Target: Acetyltransferase, GNAT family, from Anaerofustis
Target sequence: MYETNIINLNELNEEKKTEAVKIFTKGFKNTLTFADEDEALKLFLLSFDFKMMYVYIKDDEVLGVLGVSTLKNRVYDFKEDVCRQIFKRKGKFIYKQLRMSTDNIPIKNEEQIYIELLTTCENHRNKGIAGKLLDFTYDMKGYEECHLEVLSKNVNAHRLYKKLGFEEYKKSFNFFTFIQGLGSPIFMKKTK
Starting binder sequence: NLKDALIELLEKMKKAKKNGKKLSRKELQIAIALIQKVIDDDDDDDDELLDEVMELIFEYIRQ

Structure prediction before any mutation:
Amino acid sequence: MYETNIINLNELNEEKKTEAVKIFTKGFKNTLTFADEDEALKLFLLSFDFKMMYVYIKDDEVLGVLGVSTLKNRVYDFKEDVCRQIFKRKGKFIYKQLRMSTDNIPIKNEEQIYIELLTTCENHRNKGIAGKLLDFTYDMKGYEECHLEVLSKNVNAHRLYKKLGFEEYKKSFNFFTFIQGLGSPIFMKKTK
Amino acid sequence: NLKDALIELLEKMKKAKKNGKKLSRKELQIAIALIQKVIDDDDDDDDELLDEVMELIFEYIRQ
């Protein structure tokens, strides 16, 4: 059966793009502590490549957001001038923090796709939205491996990814998530 | 004053780098807190010094 609820965000209007980015900033609130809600929204509206993003939509409501990257096409495009405009004198520091957290993706070739972000609304009764977005990514043509990152303290997501067939292959350190009390990156992959 | 503290931090970090010594995570947290206080003081006179300290902090974090 074709999953008709998953749509490329670039095909949707500006109101839906804004709705998706709001879901992202709420889902990643604990990581985005350097910004208030309005600052985070402005930053990511200007920093996402929407061609690399997908949403799960039901009854005209965005319920889940997925962003993917490959070696050639990244979902994030942070620019220092945007950061300086939004955050003023803090902008250069925040830009470097964002780049440090996102520049080193774990994939190494064009047969690998990386899940940069995945978040869903709290409606557990519409269950498996995260699983559907993960399956959607895994099923994308042209890739042999699907990679993702989970922070070590996010035990529920880690358990879900293991249940879905992802296997750990690398643990790393991120200074900012560590001092935020969110743990360190665990990289996982699912091979076809 | 905050500028003198920032100069002191810069010299400490330069010396540690020359000697191949790493800064602890706690030292880096303290350095970042000082940078935030300098930024909050809203004195643009420190911007070049601030940039130099920032570059060194991120070099240490990447190690």
The structures and every effect on binding described here are computed, best treated as reasonable guesses from a structure prediction model, and nothing has been measured.

Does the binder bind the target better with Q29L, a replacement on the binder's second helix?

Prediction: No, worse. In the starting design, Q29 lies against F175 and I179 of the target. L29 keeps the I179 contact but loses the one to F175. Leucine is more hydrophobic than glutamine, which might seem to suit this greasy patch, yet the modelled side chain covers less of it. The lost aromatic contact is a likely reason for the drop. The starting design remains the current lead, with Q29 in place.

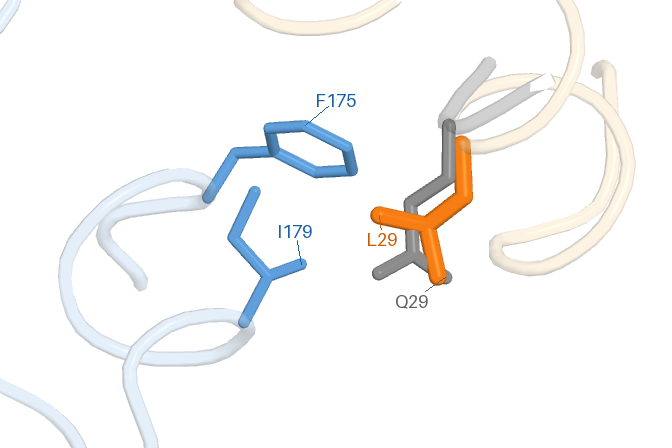
Close-up of Q29L with target residues F175 and I179; the old side chain is gray, the new one orange and the target's residues blue. Throughout, dashed lines are the polar contacts of just the one model drawn; the text goes by what most predictions agree on, which may be fewer bonds.

Is it correct to say that the R25M variant, changed near the start of the binder's second helix, outperforms the current lead in binding the target?

Prediction: Correct; it is expected to outperform it. R25 already rests on the target's F173 and F178, and M25 touches both and adds F175. Elsewhere, the binder's M54 gains a contact with the target's K96. Methionine is flexible and uncharged, so it probably suits a cluster of phenylalanines better than arginine, whose charge prefers water or an acidic partner. This variant becomes the current lead, and M25 is carried forward.

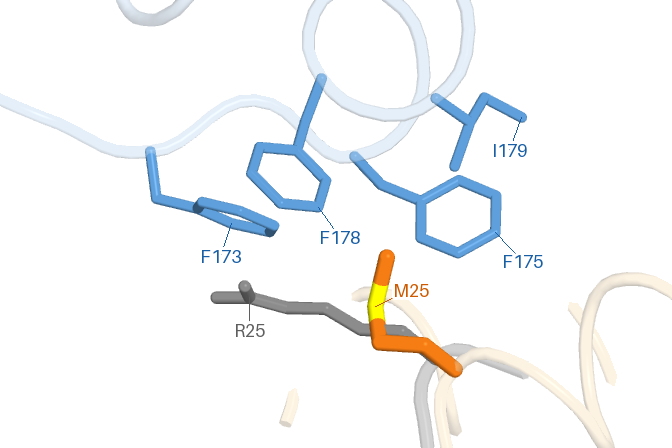
Close-up of R25M with target residues F173, F175, F178 and I179.

quick q: does D46L/F58M make the binder bind the target better? D46 is in the loop before the binder's third helix, and F58 is on that helix.

Prediction: No, it binds far worse. D46 forms a salt bridge with the target's R89, and L46 has no steady contact to replace it. F58 touches F93, K96, Q97, M100 and F176 of the target, while M58 reaches only K96 and M100. The whole binder also shifts in the model, and M25, L28 and I32 each lose an aromatic contact. A few new contacts, such as Q36 hydrogen bonding to Q97, don't make up for this. Losing a large aromatic side chain and a negative charge could each contribute, and the pair can't be separated here. The current lead is unchanged.

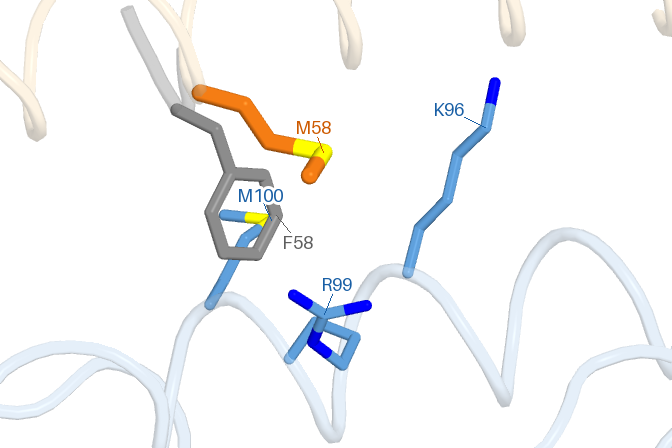
Close-up of F58M, with the old binder laid onto the new pose, near target residues K96, R99 and M100.

Tell me plainly whether D44E/L50E helps or harms the binder's binding. D44 is in the loop before the third helix, and L50 is near the start of that helix.

Prediction: Harms. Neither original residue does much, as D44 and L50 each make only marginal contact with the target's R89. Neither glutamate makes a steady contact. The larger change is around them: V38 loses its backbone hydrogen bond to R89, and D47 loses its salt bridge with the same arginine. A new backbone hydrogen bond from D42 to R89 recovers only part of this. The extra negative charge doesn't help unless it is placed to meet R89, which may be why the variant falls behind. The current lead stays as it was.

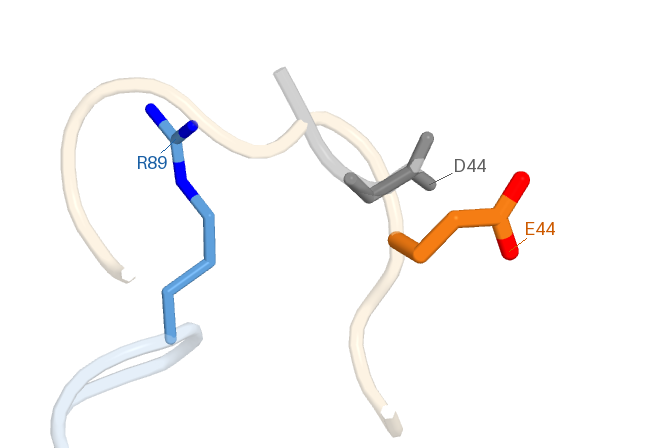
Close-up of D44E with target residue R89.

How should the Q36L/I39L variant, with two replacements on the binder's second helix, be ranked against the current lead in binding the target?

Prediction: Above it. Q36 only grazes the target's K90 and F93, whereas L36 packs firmly against both. I39 touches R89 and K90 and also makes a backbone hydrogen bond to R89; L39 keeps the side-chain contacts but not that bond. Nearby, I35 gains contact with F93, and D41 picks up a backbone hydrogen bond to R89. Swapping polar glutamine for a hydrophobic side chain beside F93 is a plausible source of the gain, though the two replacements aren't tested apart. Both are carried forward in the new current lead.

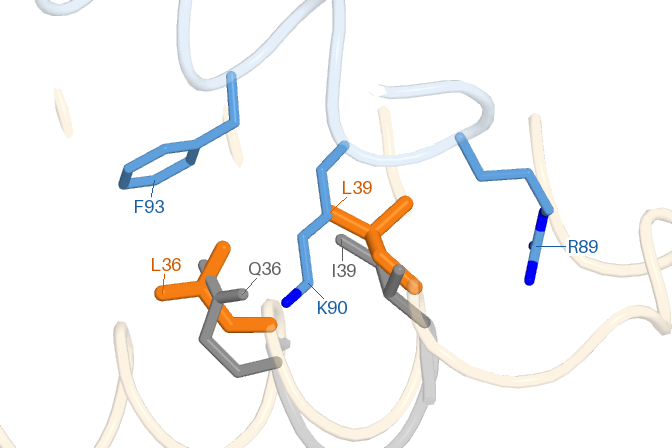
Close-up of I39L and Q36L with target residues R89, K90 and F93.

Does the binder bind the target better with L28K/D41S/I61L? The first two residues are on the second helix and the last is on the third.

Prediction: Yes, better. K28 still lies against the target's F175, as L28 does, and L61 keeps all of I61's contacts with M100, F175 and F176. S41 gives up most of D41's contact with R89, and D46 loses its salt bridge there. In return, Q29 regains F175, L39 reaches F93 and D51 packs against K92. The contacts don't show which replacement matters most, but lysine's long hydrocarbon chain can cover an aromatic ring while its charge stays in water. All three replacements are carried forward, and this variant is the new current lead.

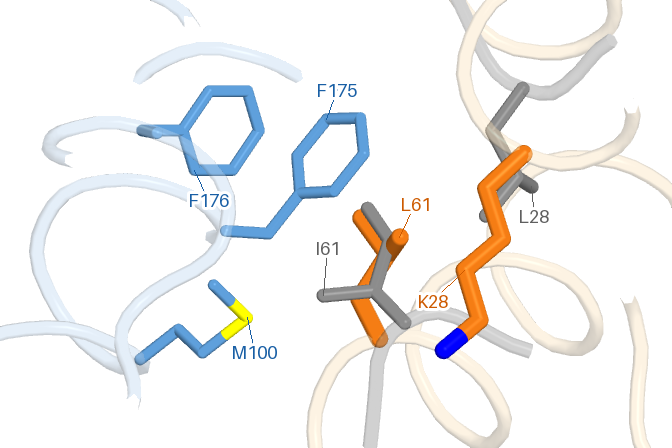
Close-up of I61L and L28K with target residues M100, F175 and F176.

Is it correct to say that the V38W/L50S variant outperforms the current lead in binding the target? V38 is near the end of the second helix and L50 is on the third.

Prediction: Incorrect; it falls far short. V38 offers a backbone hydrogen bond to the target's R89. W38 instead lays its side chain on R89, and that bond is gone. S50, like L50, makes only marginal contact. The binder's acidic residues also lose their grip: D47 no longer pairs with R89, nor E55 with K92. New contacts from D40, E48 and M54 don't compensate. Tryptophan is much bulkier than valine, so it may push the helix away from its favored position. The current lead keeps V38 and L50.

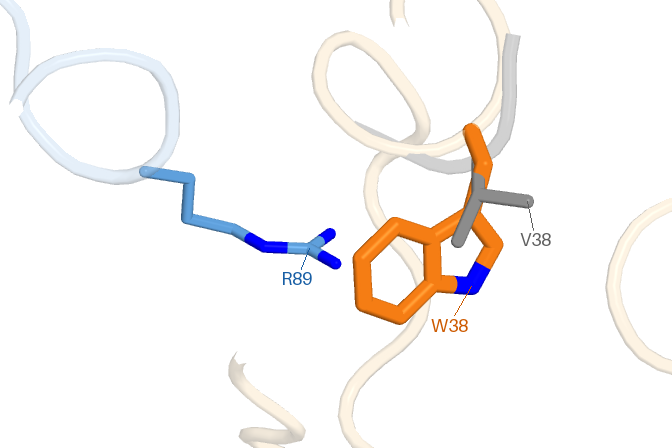
Close-up of V38W with target residue R89.

quick q: does L36N/V38D/F58D make the binder bind the target better? Two of these replacements are on the second helix and one is on the third.

Prediction: No, binding drops sharply. In the current lead, L36 packs against the target's F93, V38 makes its backbone hydrogen bond to R89, and F58 covers F93, K96, Q97, M100 and F176. With all three replaced, the model can't place the binder reliably, so no new contacts can be read. Two hydrophobic contact residues have become polar or charged, which probably strips away much of the greasy surface that holds the two proteins together. The share of each replacement is unknown. The current lead stands.

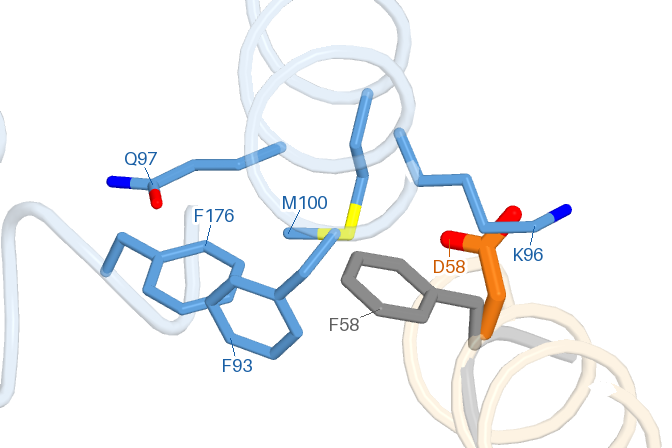
Close-up of F58D, with the variant laid onto the earlier design's pose, near target residues F93, K96, Q97, M100 and F176.

Tell me plainly whether I32G/L36Q/D43K helps or harms the binder's binding. I32 and L36 are on the second helix, and D43 is in the loop after it.

Prediction: Harms, and severely. I32 touches the target's F93 and F175, L36 touches F93, and D43 sits at the edge of R89. The model gives no dependable placement for this variant, so its contacts can't be compared. Glycine has no side chain to offer the phenylalanines and also tends to loosen a helix, while K43 brings a positive charge towards a positive arginine. Any of these could contribute. The current lead is kept.

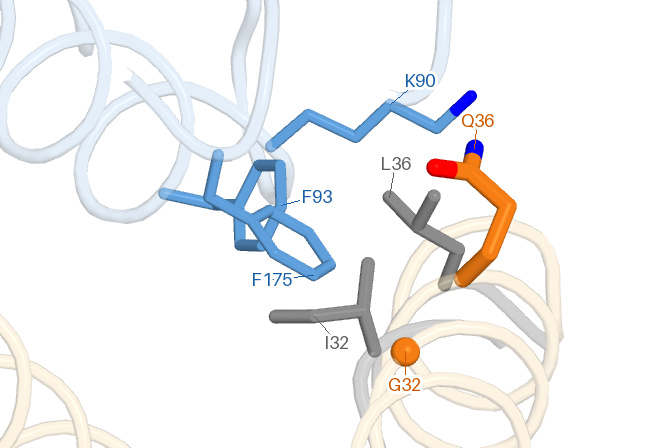
Close-up of I32G and L36Q, with the variant laid onto the earlier design's pose, near target residues K90, F93 and F175.

How should the K28R/L39N variant, with both replacements on the second helix, be ranked against the current lead in binding the target?

Prediction: Far below it. K28 lies along the target's F175, and L39 packs against R89, K90 and F93. Once again the model loses a trustworthy placement, leaving no new contacts to interpret. K28R keeps the positive charge, so L39N looks like the more disruptive of the two: it puts a short polar side chain where a hydrophobic one meets F93. That remains an inference, since the two are only tried together. The current lead doesn't change.

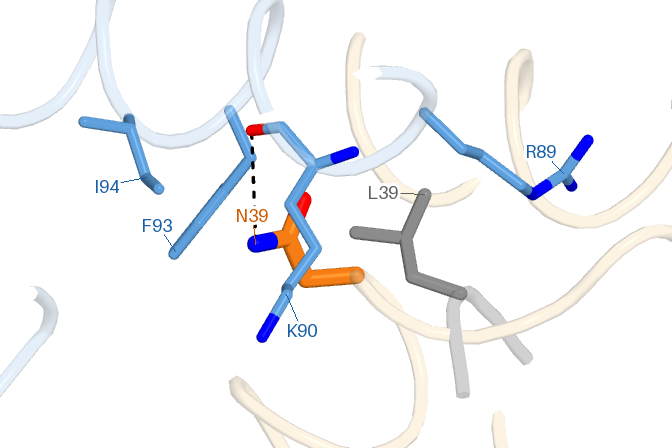
Close-up of L39N with target residues R89, K90, F93 and I94.

Does the binder bind the target better with L39A/D40R/E55N? The first two residues are neighbors on the second helix, and E55 is on the third.

Prediction: No, worse. A39 still touches the target's R89 and K90 but is too short to keep L39's contact with F93. D40 has a salt bridge with K90, and R40 has no steady contact. E55 pairs with K92 and K96, whereas N55 keeps only a hydrogen bond to K96. L36 and D46 gain some contact with K90 and R89, without rescuing the variant. This part of the target is strongly positive, so removing two negative charges and adding a positive one probably costs binding. The current lead holds.

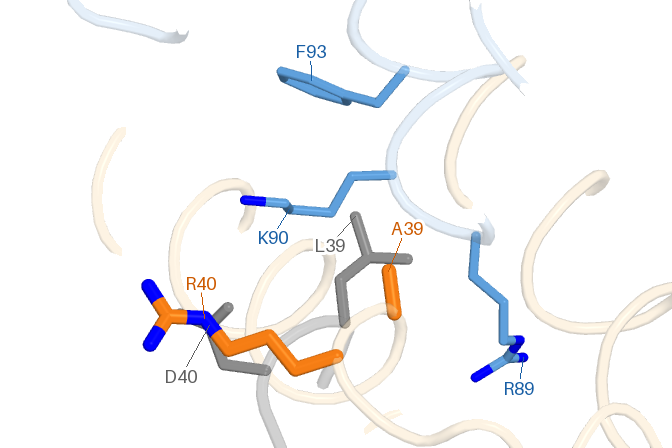
Close-up of L39A and D40R with target residues R89, K90 and F93.

Is it correct to say that the M54I variant, changed on the binder's third helix, outperforms the current lead in binding the target?

Prediction: Incorrect; performance is on par. M54 and I54 both pack against the target's K92 and F93. Around them, D51 trades its salt bridge with K92 for one with R84, and E55 adds packing against K92. One medium-sized hydrophobic side chain replaces another, so a level result is unsurprising. With no gain, the current lead keeps M54.

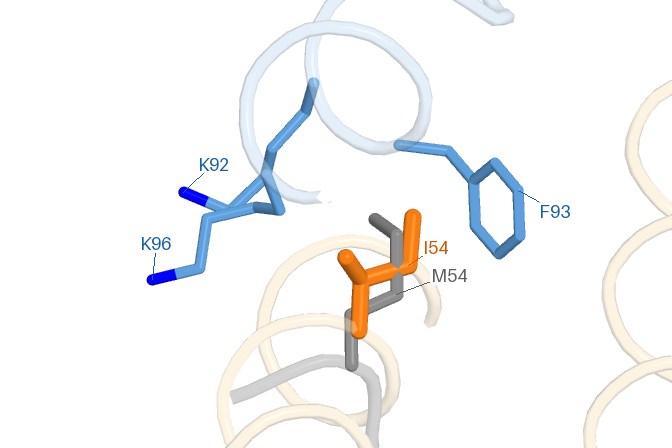
Close-up of M54I with target residues K92, F93 and K96.

quick q: does K28I/I32W/M54F make the binder bind the target better? K28 and I32 are on the second helix and M54 is on the third.

Prediction: No, it binds far worse. I28 still touches the target's F175. W32 keeps F175 and adds F176 and I179 but gives up F93, while F54 holds F93 and swaps K92 for K96. Other residues pay for the change: M25 loses F178, I35 loses F93 and L39 loses R89. Two larger aromatic side chains probably crowd an interface that is already well filled, though the model doesn't say which one matters more. The current lead is retained.

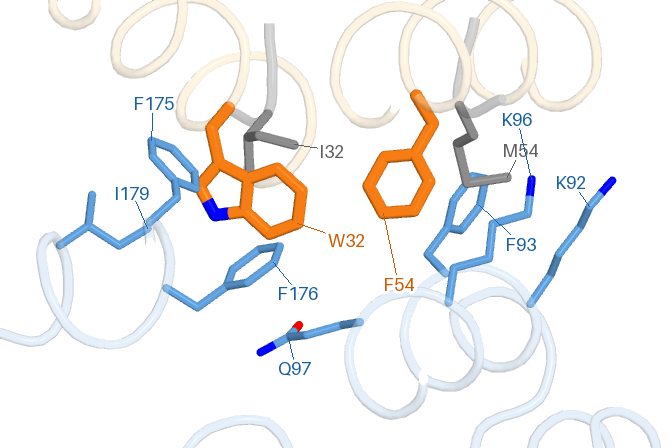
Close-up of I32W and M54F with target residues K92, F93, K96, Q97, F175, F176 and I179.

Tell me plainly whether Q29D/L39Y, two replacements on the second helix, helps or harms the binder's binding.

Prediction: Harms, by a wide margin. Q29 packs against the target's F175 and I179, while D29 only brushes F175. Y39 keeps contact with R89 and K90 and gains a backbone hydrogen bond to R89, but it loses F93. E55 also loses its salt bridge with K92. A charged aspartate is a poor match for the hydrophobic F175 and I179, which may explain part of the fall. The current lead remains in place.

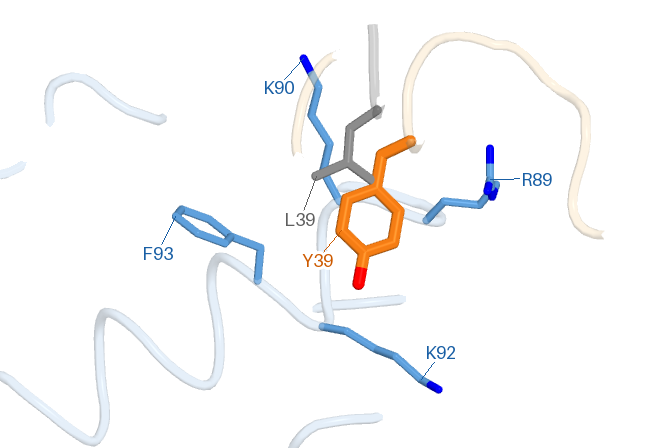
Close-up of L39Y with target residues R89, K90, K92 and F93.

How should the Q29I/D44T/D51E variant be ranked against the current lead in binding the target? The three residues are on the second helix, in the following loop and on the third helix.

Prediction: Level with it. I29 keeps both of Q29's contacts, F175 and I179. T44 packs against R89, which D44 barely meets, and E51 keeps D51's contacts with K92 while adding a salt bridge with R84. The contacts look slightly richer, yet no gain is predicted, and they don't explain why. The current lead is not replaced.

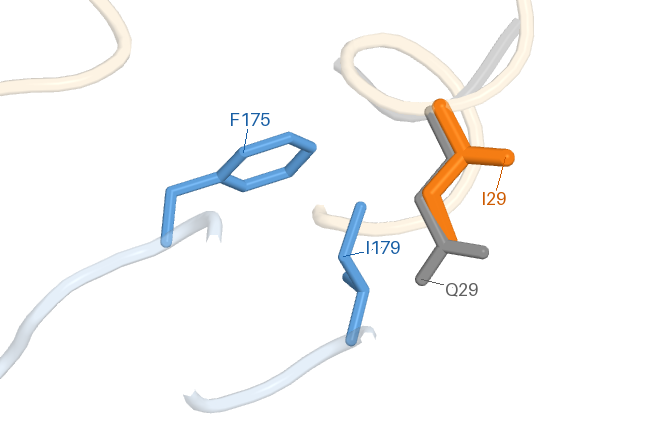
Close-up of Q29I with target residues F175 and I179.

Which design is the overall best? It is the L28K/D41S/I61L variant, which also carries R25M, Q36L and I39L. It is predicted to bind far better than the starting design.

Final binder sequence: NLKDALIELLEKMKKAKKNGKKLSMKEKQIAIALILKVLDSDDDDDDELLDEVMELIFEYLRQ

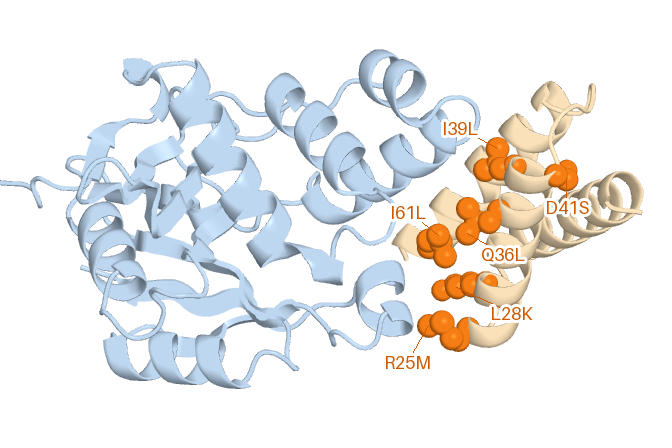
The whole final complex, with the target pale blue, the binder pale orange and the side chains that differ from the start shown as orange spheres.

What does this target want from a binder? The predictions favor two helices that cover its phenylalanines with hydrophobic side chains and meet its positive residues with negative ones.

On the binder's second helix, M25, I32, L36 and L39 face F173, F175, F178 and F93. Medium-sized, flexible or branched hydrophobic side chains are favored there. At 39, the alanine, asparagine and tyrosine variants all fall behind, though always alongside other replacements. Position 28 accepts lysine lying along F175. Position 29 needs to hold both F175 and I179: glutamine does, isoleucine appears to, and leucine does not. V38 is best left alone, since both variants that change it do far worse, again in combination.

On the third helix, F58 has the broadest contact, and both variants that replace it fail badly, though never on its own. L61 supports it against M100, F175 and F176, and position 54 takes methionine or isoleucine equally well. D40, D47, D51 and E55 supply negative charge for K90, R89, K92 and K96.

The predictions advise against polar or missing side chains facing the phenylalanines, added positive charge near R89 and K90, and extra bulk at 38 or 32. Most of these warnings come from combined replacements, so they are leads to test one at a time.